Designing a two-helix minibinder against a DUF7079 family protein

The binder covers a surface made of two loops and a helical stretch on a DUF7079 family protein from Pseudomonadaceae. The target sequence, possibly one domain of the protein, is: MDQDHAKIRLVLSQVFVDTEIDYRSIAAQLGTADCRLLKEIFFEEVAPVCYPNLRAPVPPVWTIFDAQWLQAEIANRLARRRRSACAAIKDKILSSYLRLAFSEEWRRLEAELGHGYEK

The starting binder, 63 residues long, is: DIIIILYIFILQELLYRIKYFYKKAKKSKDEDKKHKYIRVIKRNIDRLRSITRQFKKYLKKSA

Backbone model:
């Protein structure tokens, strides 16, 4: 489970690289993963860690996020949320913001997930 | 209305970032860096259009 989950996180992080995004290529790398699961990983795990790249005034990540960094940051955030009610509330507020701010990016990815996949 | 405030905040940050990278692209003597800055600007303009459409729809439903 964790290797597939870690791979999904890294692939989804490509949406937050500060350049033009090839949504079809990203969708192809996600394979047959459940769309509902992907949406939750996108908004609850990846976006909270990666979205600052799209707001930073310093040179951004333009190609690929570091895999080990990404896993560690997501793990740290989830651990903080478990230990602190304040952190959990802040994450819920952040999740609401992210779902508003990145809904179109998700919609474009979702469209490609349905486009090329036959059962 | 908290949702209106969030939309305005997002739009302001996108505009600031477009202006910031526009200045960097104009000053860049390195064509590779210049092209990278233009791609960043293009991504942020696309996001600006998207958020603007969402905001306009929200305002019509709120009226």
């Amino acid at each position: 489970m964790d290797q597939d989950h870690a791979k999904i996180r890294l692939v989804l992080s490509q949406v937050f690289v500060d350049t033009e995004i090839d949504y079809r290529s990203i969708a192809a790398q996600l394979g047959t993963a459940d769309c509902r699961l992907l949406k939750e990983i996108f908004f609850e795990e990846v976006a909270p860690v990666c979205y600052p790249n799209l707001r930073a005034p310093v040179p951004p990540v333009w190609t690929i996020f570091d895999a080990q960094w990404l896993q560690a940051e997501i793990a740290n955030r989830l651990a903080r949320r478990r230990r602190s009610a304040c952190a959990a509330i802040k994450d819920k507020i952040l999740s609401s913001y992210l779902r508003l701010a990145f809904s179109e990016e998700w919609r474009r990815l979702e469209a490609e997930l349905g486009h090329g996949y036959e059962k | 209305d908290i949702i209106i405030i969030l939309y305005i905040f997002i739009l302001q940050e996108l505009l600031y970032r477009i202006k910031y990278f526009y200045k960097k692209a104009k000053k860049s003597k390195d064509e590779d860096k210049k092209h990278k800055y233009i791609r960043v600007i293009k991504r942020n303009i696309d996001r600006l259009r998207s958020i603007t459409r969402q905001f306009k729809k929200y305002l019509k439903k709120s009226a």

One target loop carries the acidic Asp18 and Glu20, and the other runs from Pro52 to Trp62. The helical stretch has a nonpolar patch around Tyr97, Leu100 and Ala101, followed by the charged Glu104, Glu105 and Arg108. All structures and binding outcomes here come from computation rather than experiment. Each design alters the current lead, initially the starting binder.

1. With I10R and R17A in helix 1 and V40P and R43Q in helix 2, predicted binding is far weaker. No reliable complex emerges. In the lead, binder Ile10 rests against target Tyr97 and Ala101, Arg17 forms a salt bridge with target Asp18, and Arg43 hydrogen-bonds to that loop's backbone. Losing these could hurt, as could a proline within a helix.

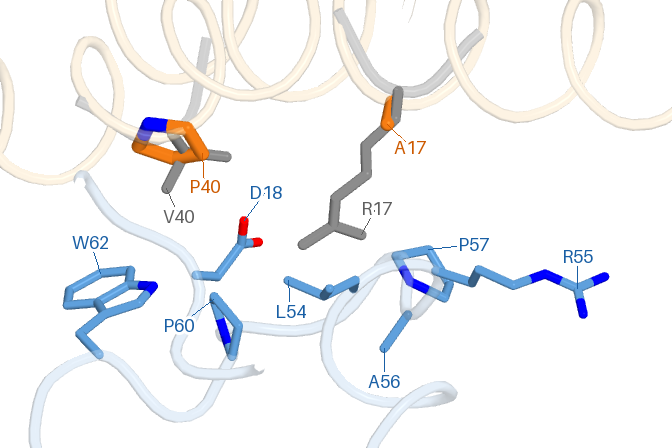
R17A and V40P near target Asp18, Leu54 and Trp62, overlaid on the earlier pose, with old side chains gray, new ones orange and target residues blue. Dashes in these pictures mark polar contacts in a single prediction; the description keeps to bonds found in a majority of the models.

2. The pair L6A in helix 1 and S62N in helix 2 is predicted to be advantageous, and becomes the current lead. Binder Leu6 lies against target Leu100, which alanine only grazes, while binder position 62 has no lasting contact either way. Binder Arg43 also loses its salt bridge to target Glu105. These contacts do not explain the gain.

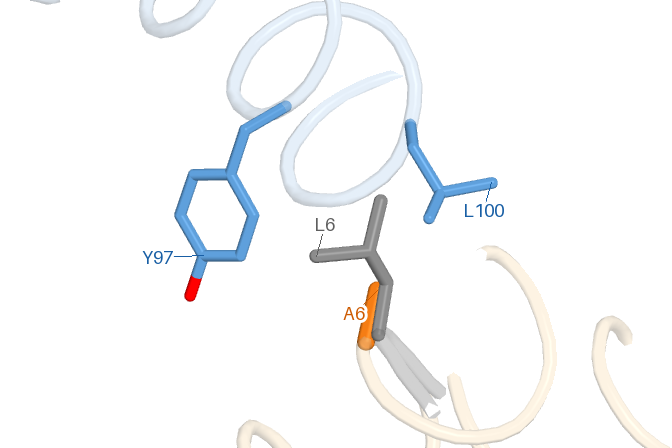
L6A beside target Tyr97 and Leu100.

3. Combining I10V in helix 1 with R53H in helix 2 is predicted to be severely damaging. The binder has no dependable placement. Its Arg53 only brushes target Glu104 in the lead, so the likelier cause is Ile10, whose replacement is a carbon smaller and may fit target Tyr97 and Ala101 less well.

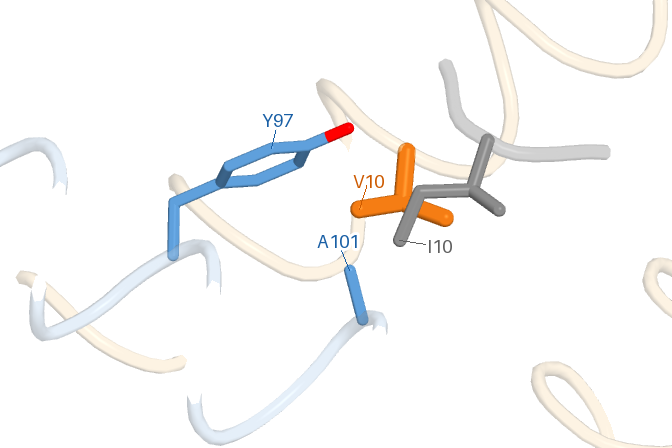
I10V beside target Tyr97 and Ala101.

4. Predicted binding is weaker with Y20M in helix 1 and R43T in helix 2. Binder Arg43 hydrogen-bonds to the backbone of target Val15, Val17 and Thr19, but threonine, probably too short, merely skims Thr19 and Glu20. Binder Arg47 shifts from target Ala101 and Phe102 toward Leu54, and Met20 loses the tyrosine's faint contact with target Pro57.

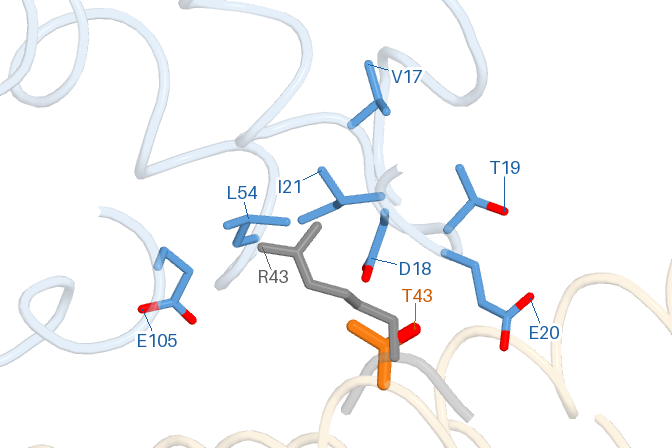
R43T facing target Val17 through Ile21.

5. Y7L and Y16W in helix 1, with Y37L and V40F in helix 2, leave predicted binding much weaker. In the lead, the binder's three tyrosines meet target Leu100, Ala56 and Trp62 respectively, and Val40 sits against target Asp18. Phenylalanine may crowd that loop, but the new arrangement is too uncertain to tell.

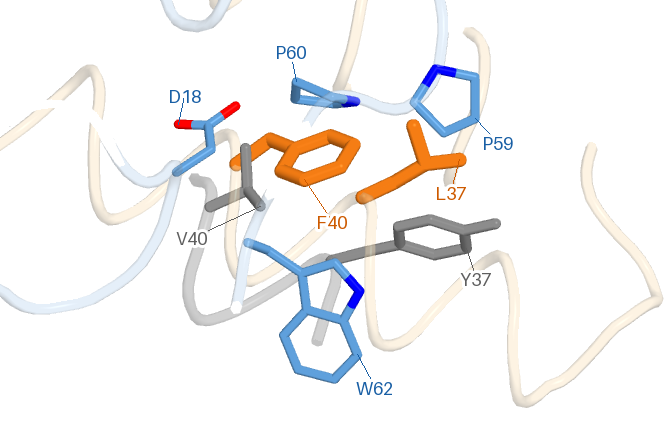
V40F and Y37L near target Asp18, Pro60 and Trp62.

6. The set I10L and E13I in helix 1, plus V40L and Q54L in helix 2, is predicted to be highly damaging. No credible bound structure results. Nonpolar side chains cannot keep binder Glu13's salt bridge to target Arg55 or Gln54's hydrogen bond to target Ser103. The leucines at 10 and 40 also reshape existing contacts, so the cause is unresolved.

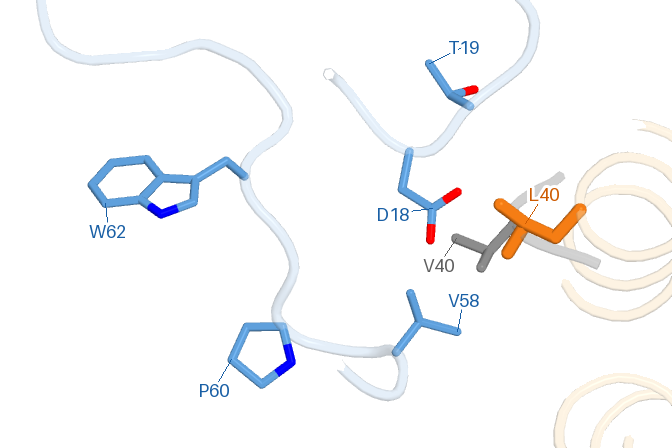
V40L near target Asp18, Thr19 and Trp62.

7. When helix 1 takes Y7R and R17G, predicted binding is far weaker. The modelled interface becomes unreliable. Glycine gives up binder Arg17's salt bridge to target Asp18 and its hydrogen bond to the Leu54 backbone, and tends to loosen helices. Binder Arg7 also puts a charge where tyrosine meets the nonpolar target Leu100.

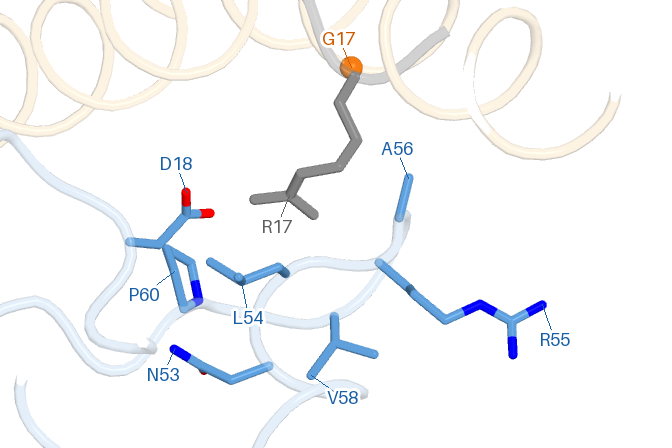
R17G near target Asp18, Leu54 and Arg55, overlaid on the earlier pose.

8. E13T in helix 1 and V40A in helix 2 make predicted binding stronger, giving a new current lead. Binder Thr13 still touches target Arg55, without the salt bridge, and Ala40 stays against target Asp18. Binder Phe21 now reaches Asp18 too, Lys42 meets target Glu20, and Arg43 regains target Glu105, although some contact with target Tyr97 and Ala101 is lost. Smaller side chains may let the binder settle closer to the acidic loop.

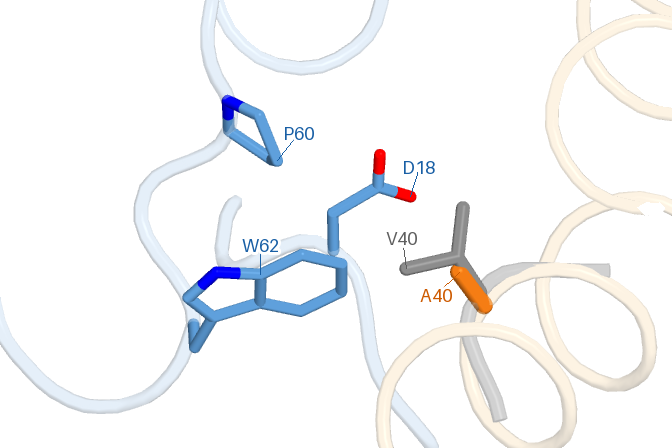
V40A near target Asp18, Pro60 and Trp62.

9. Together, A6Q, Y7V and R17Y in helix 1 and R47Y in helix 2 are predicted to be very damaging. The binder finds no convincing position. In the lead, its Arg17 pairs with target Asp18, while Arg47 pairs with target Glu105 and hydrogen-bonds to the Ala101 backbone. Uncharged tyrosines can replace neither salt bridge, a plausible part of the loss.

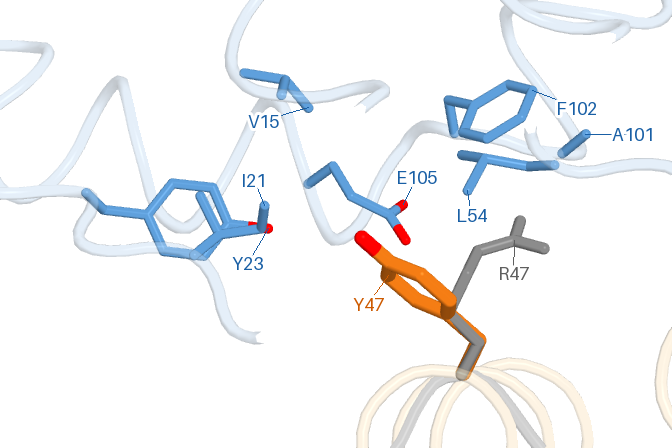
R47Y near target Ala101, Phe102 and Glu105, overlaid on the earlier pose.

10. Predicted binding is much weaker for F9Y in helix 1 with K36L, N44D and Q54L in helix 2. The complex is poorly defined. Binder Asn44 hydrogen-bonds to target Asp18 in the lead, and an aspartate there may be repelled. Leu54 in the binder forfeits the bond to target Ser103, while the effects beside target Arg55 (F9Y) and Trp62 (K36L) are unknown.

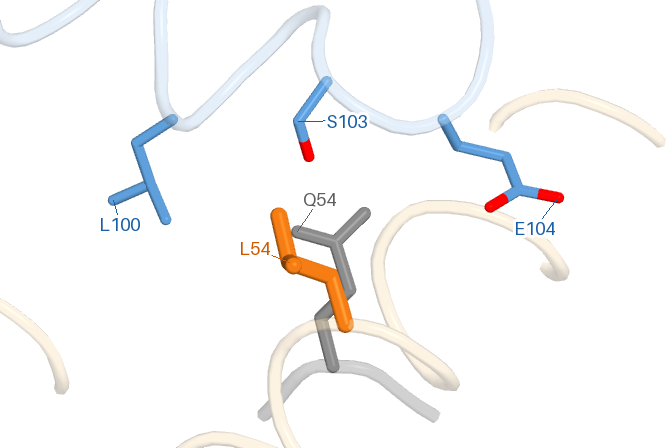
Q54L near target Leu100, Ser103 and Glu104.

11. R43H and I51N, both in helix 2, are predicted to be severely damaging. No trustworthy placement remains. Binder Arg43 links the backbone of target Val15 and Val17 with Glu105, a span that histidine may not cover. Asparagine brings a polar group to where binder Ile51 lightly meets target Ala101. Either change, or their combination, could be responsible.

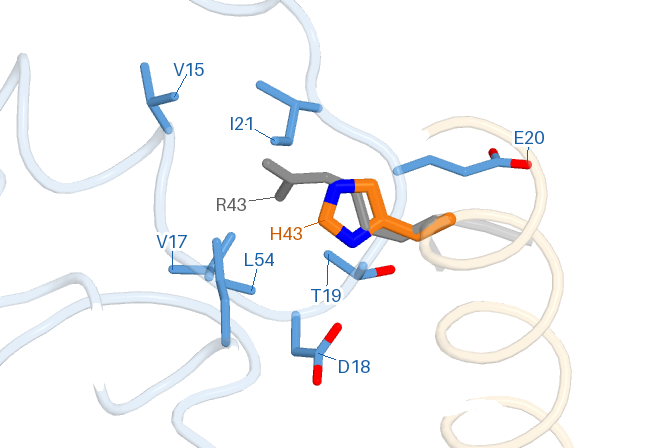
R43H facing target Val15, Val17 and Thr19.

12. With R17E in helix 1 and K42R, R43H and R47K in helix 2, predicted binding is far weaker. The docking is again uncertain. Glutamate puts a negative charge where binder Arg17 pairs with target Asp18, so repulsion is a reasonable suspect. Binder Lys47 keeps its charge but may not reproduce arginine's hold on target Ala101 and Glu105.

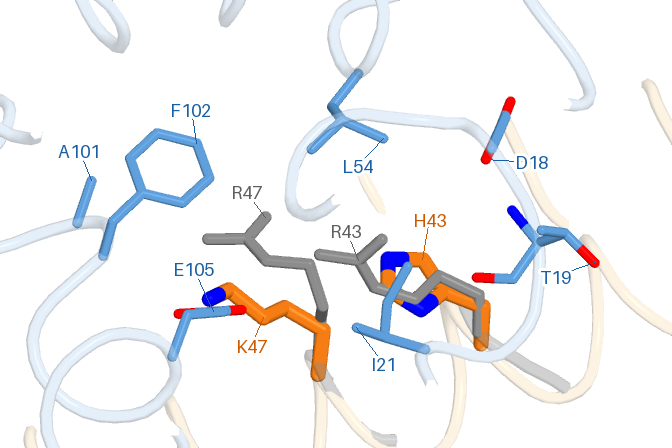
R43H and R47K near target Thr19, Phe102 and Glu105, overlaid on the earlier pose.

13. F9H and Q12L in helix 1, with K36L and R43H in helix 2, are predicted to be advantageous, and all pass into the current lead. Binder position 9 moves from target Arg55 to Leu54 and Tyr97, hydrogen-bonding to the tyrosine. Binder Leu12 grazes target Leu54, Leu36 keeps the contact with target Trp62, and Thr13 shifts to target Pro52 and Leu54.

Binder His43 gives up target Glu105 but bonds to the backbone of Val17 and Thr19. R43H and K36L both appear in earlier designs with weaker predictions, so their companions evidently matter. No single change can take the credit here.

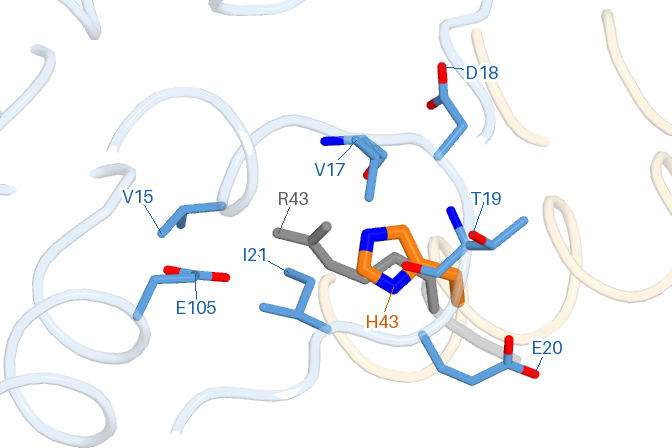
R43H beside target Val17, Asp18, Thr19 and Ile21.

14. I45L and K60I in helix 2 are predicted to be tolerated, with binding about the same. Neither position touches the target consistently before or after, which probably explains the indifference. The lead stays as it is.

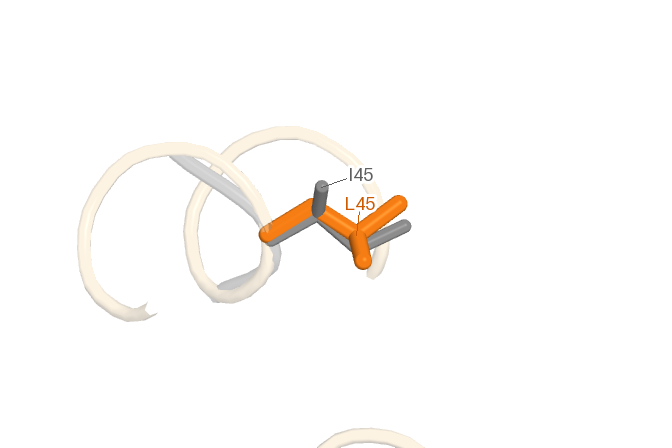
I45L, with no target residue close enough to draw.

15. Predicted binding is weaker with I3T in helix 1 and I51N in helix 2. Binder Ile3 and Ile51 lie against target Leu100 and Ala101 respectively, and their polar replacements make only glancing contact. New contacts with target Val58 and Val61 do not compensate, suggesting that the helical patch prefers hydrocarbon side chains here.

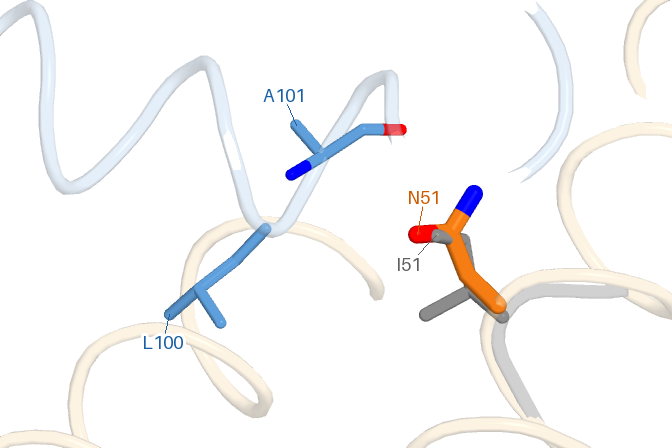
I51N beside target Leu100 and Ala101.

16. F21R in helix 1, joined by R39K, I51A and Q54R in helix 2, is predicted to be highly damaging. The complex cannot be modelled reliably. In the lead, binder Phe21 nestles against target Asp18, Pro60 and Trp62, a fit that arginine may not match. The other changes alter contacts with target Glu20, Ala101 and Ser103 respectively, so they may contribute.

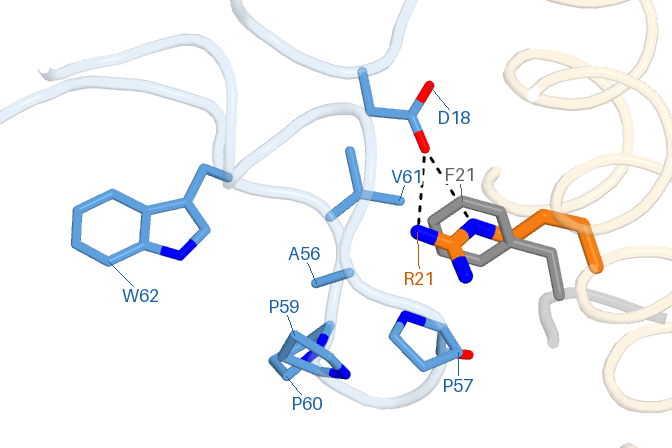
F21R near target Asp18, Pro60 and Trp62.

17. E31P and D32E in helix 2 leave predicted binding essentially unchanged, and are not kept. Both positions lack steady contact with the target, before and after. Proline is probably tolerated because it sits near the start of the helix, where it disrupts little.

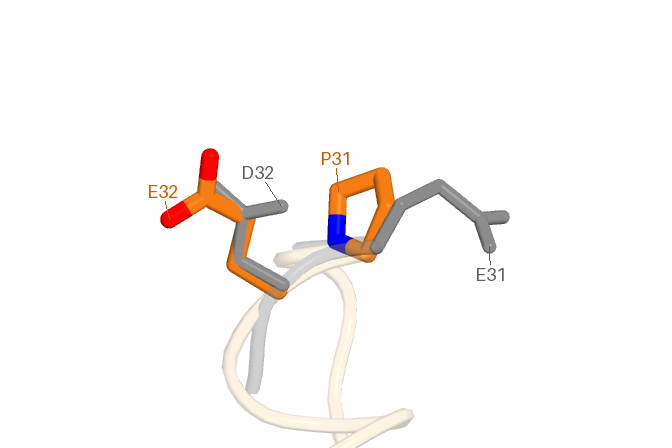
E31P and D32E, with no target residue close enough to draw.

18. For F21I in helix 1 and A40M in helix 2, predicted binding is weaker. Binder Ile21 loses the ring's contacts with target Pro60 and Trp62 and only skims Asp18. Binder Met40 keeps target Asp18 but loses Trp62. Thr13 and Tyr16 in the binder also leave target Leu54 as Arg17 moves onto it, suggesting that the changes displace helix 1.

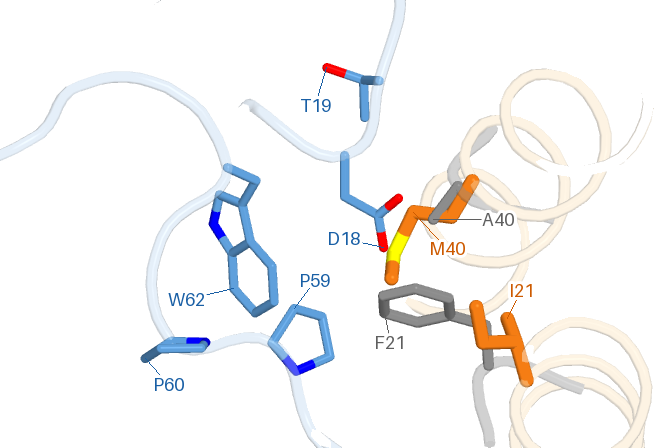
A40M and F21I near target Asp18, Pro60 and Trp62.

Design 13 is the best overall, carrying L6A, F9H, Q12L, E13T, K36L, V40A, R43H and S62N. Its interface is modelled with confidence, and its predicted binding is far stronger than the starting binder's. Its sequence is: DIIIIAYIHILLTLLYRIKYFYKKAKKSKDEDKKHLYIRAIKHNIDRLRSITRQFKKYLKKNA

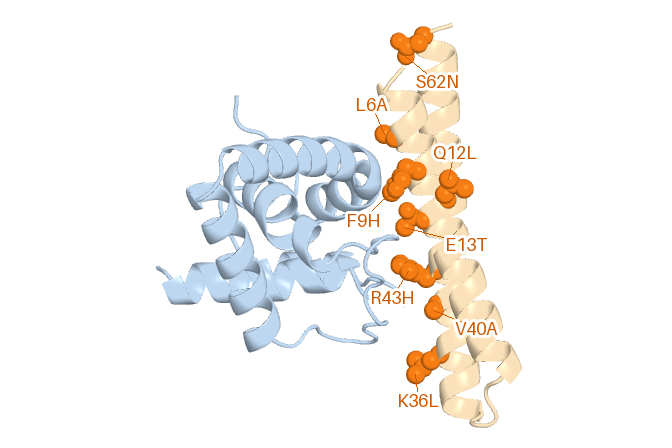
The final complex, with the target pale blue, the binder pale orange and side chains that differ from the start as orange spheres.

What does this target want? Changes always come in groups, so individual preferences are inferences. At the acidic loop, the predictions favor binder Arg17 opposite target Asp18, a small residue such as alanine at binder position 40, and backbone hydrogen bonds from position 43, supplied by arginine or, in the final setting, histidine. At target Pro60 and Trp62, they favor the aromatic binder Phe21, with Leu36 and Tyr37 also against the tryptophan.

Along the target's helical stretch, they favor isoleucines at binder positions 3, 10 and 51 over the nonpolar patch. Polar partners border them: binder His9 for target Tyr97, Arg47 for target Glu105 and the Ala101 backbone, and Gln54 for target Ser103.

The predictions argue against replacing binder Arg17, Arg47 or Ile10, enlarging position 40, removing the ring at 21, making position 51 polar, or placing acidic side chains near target Asp18.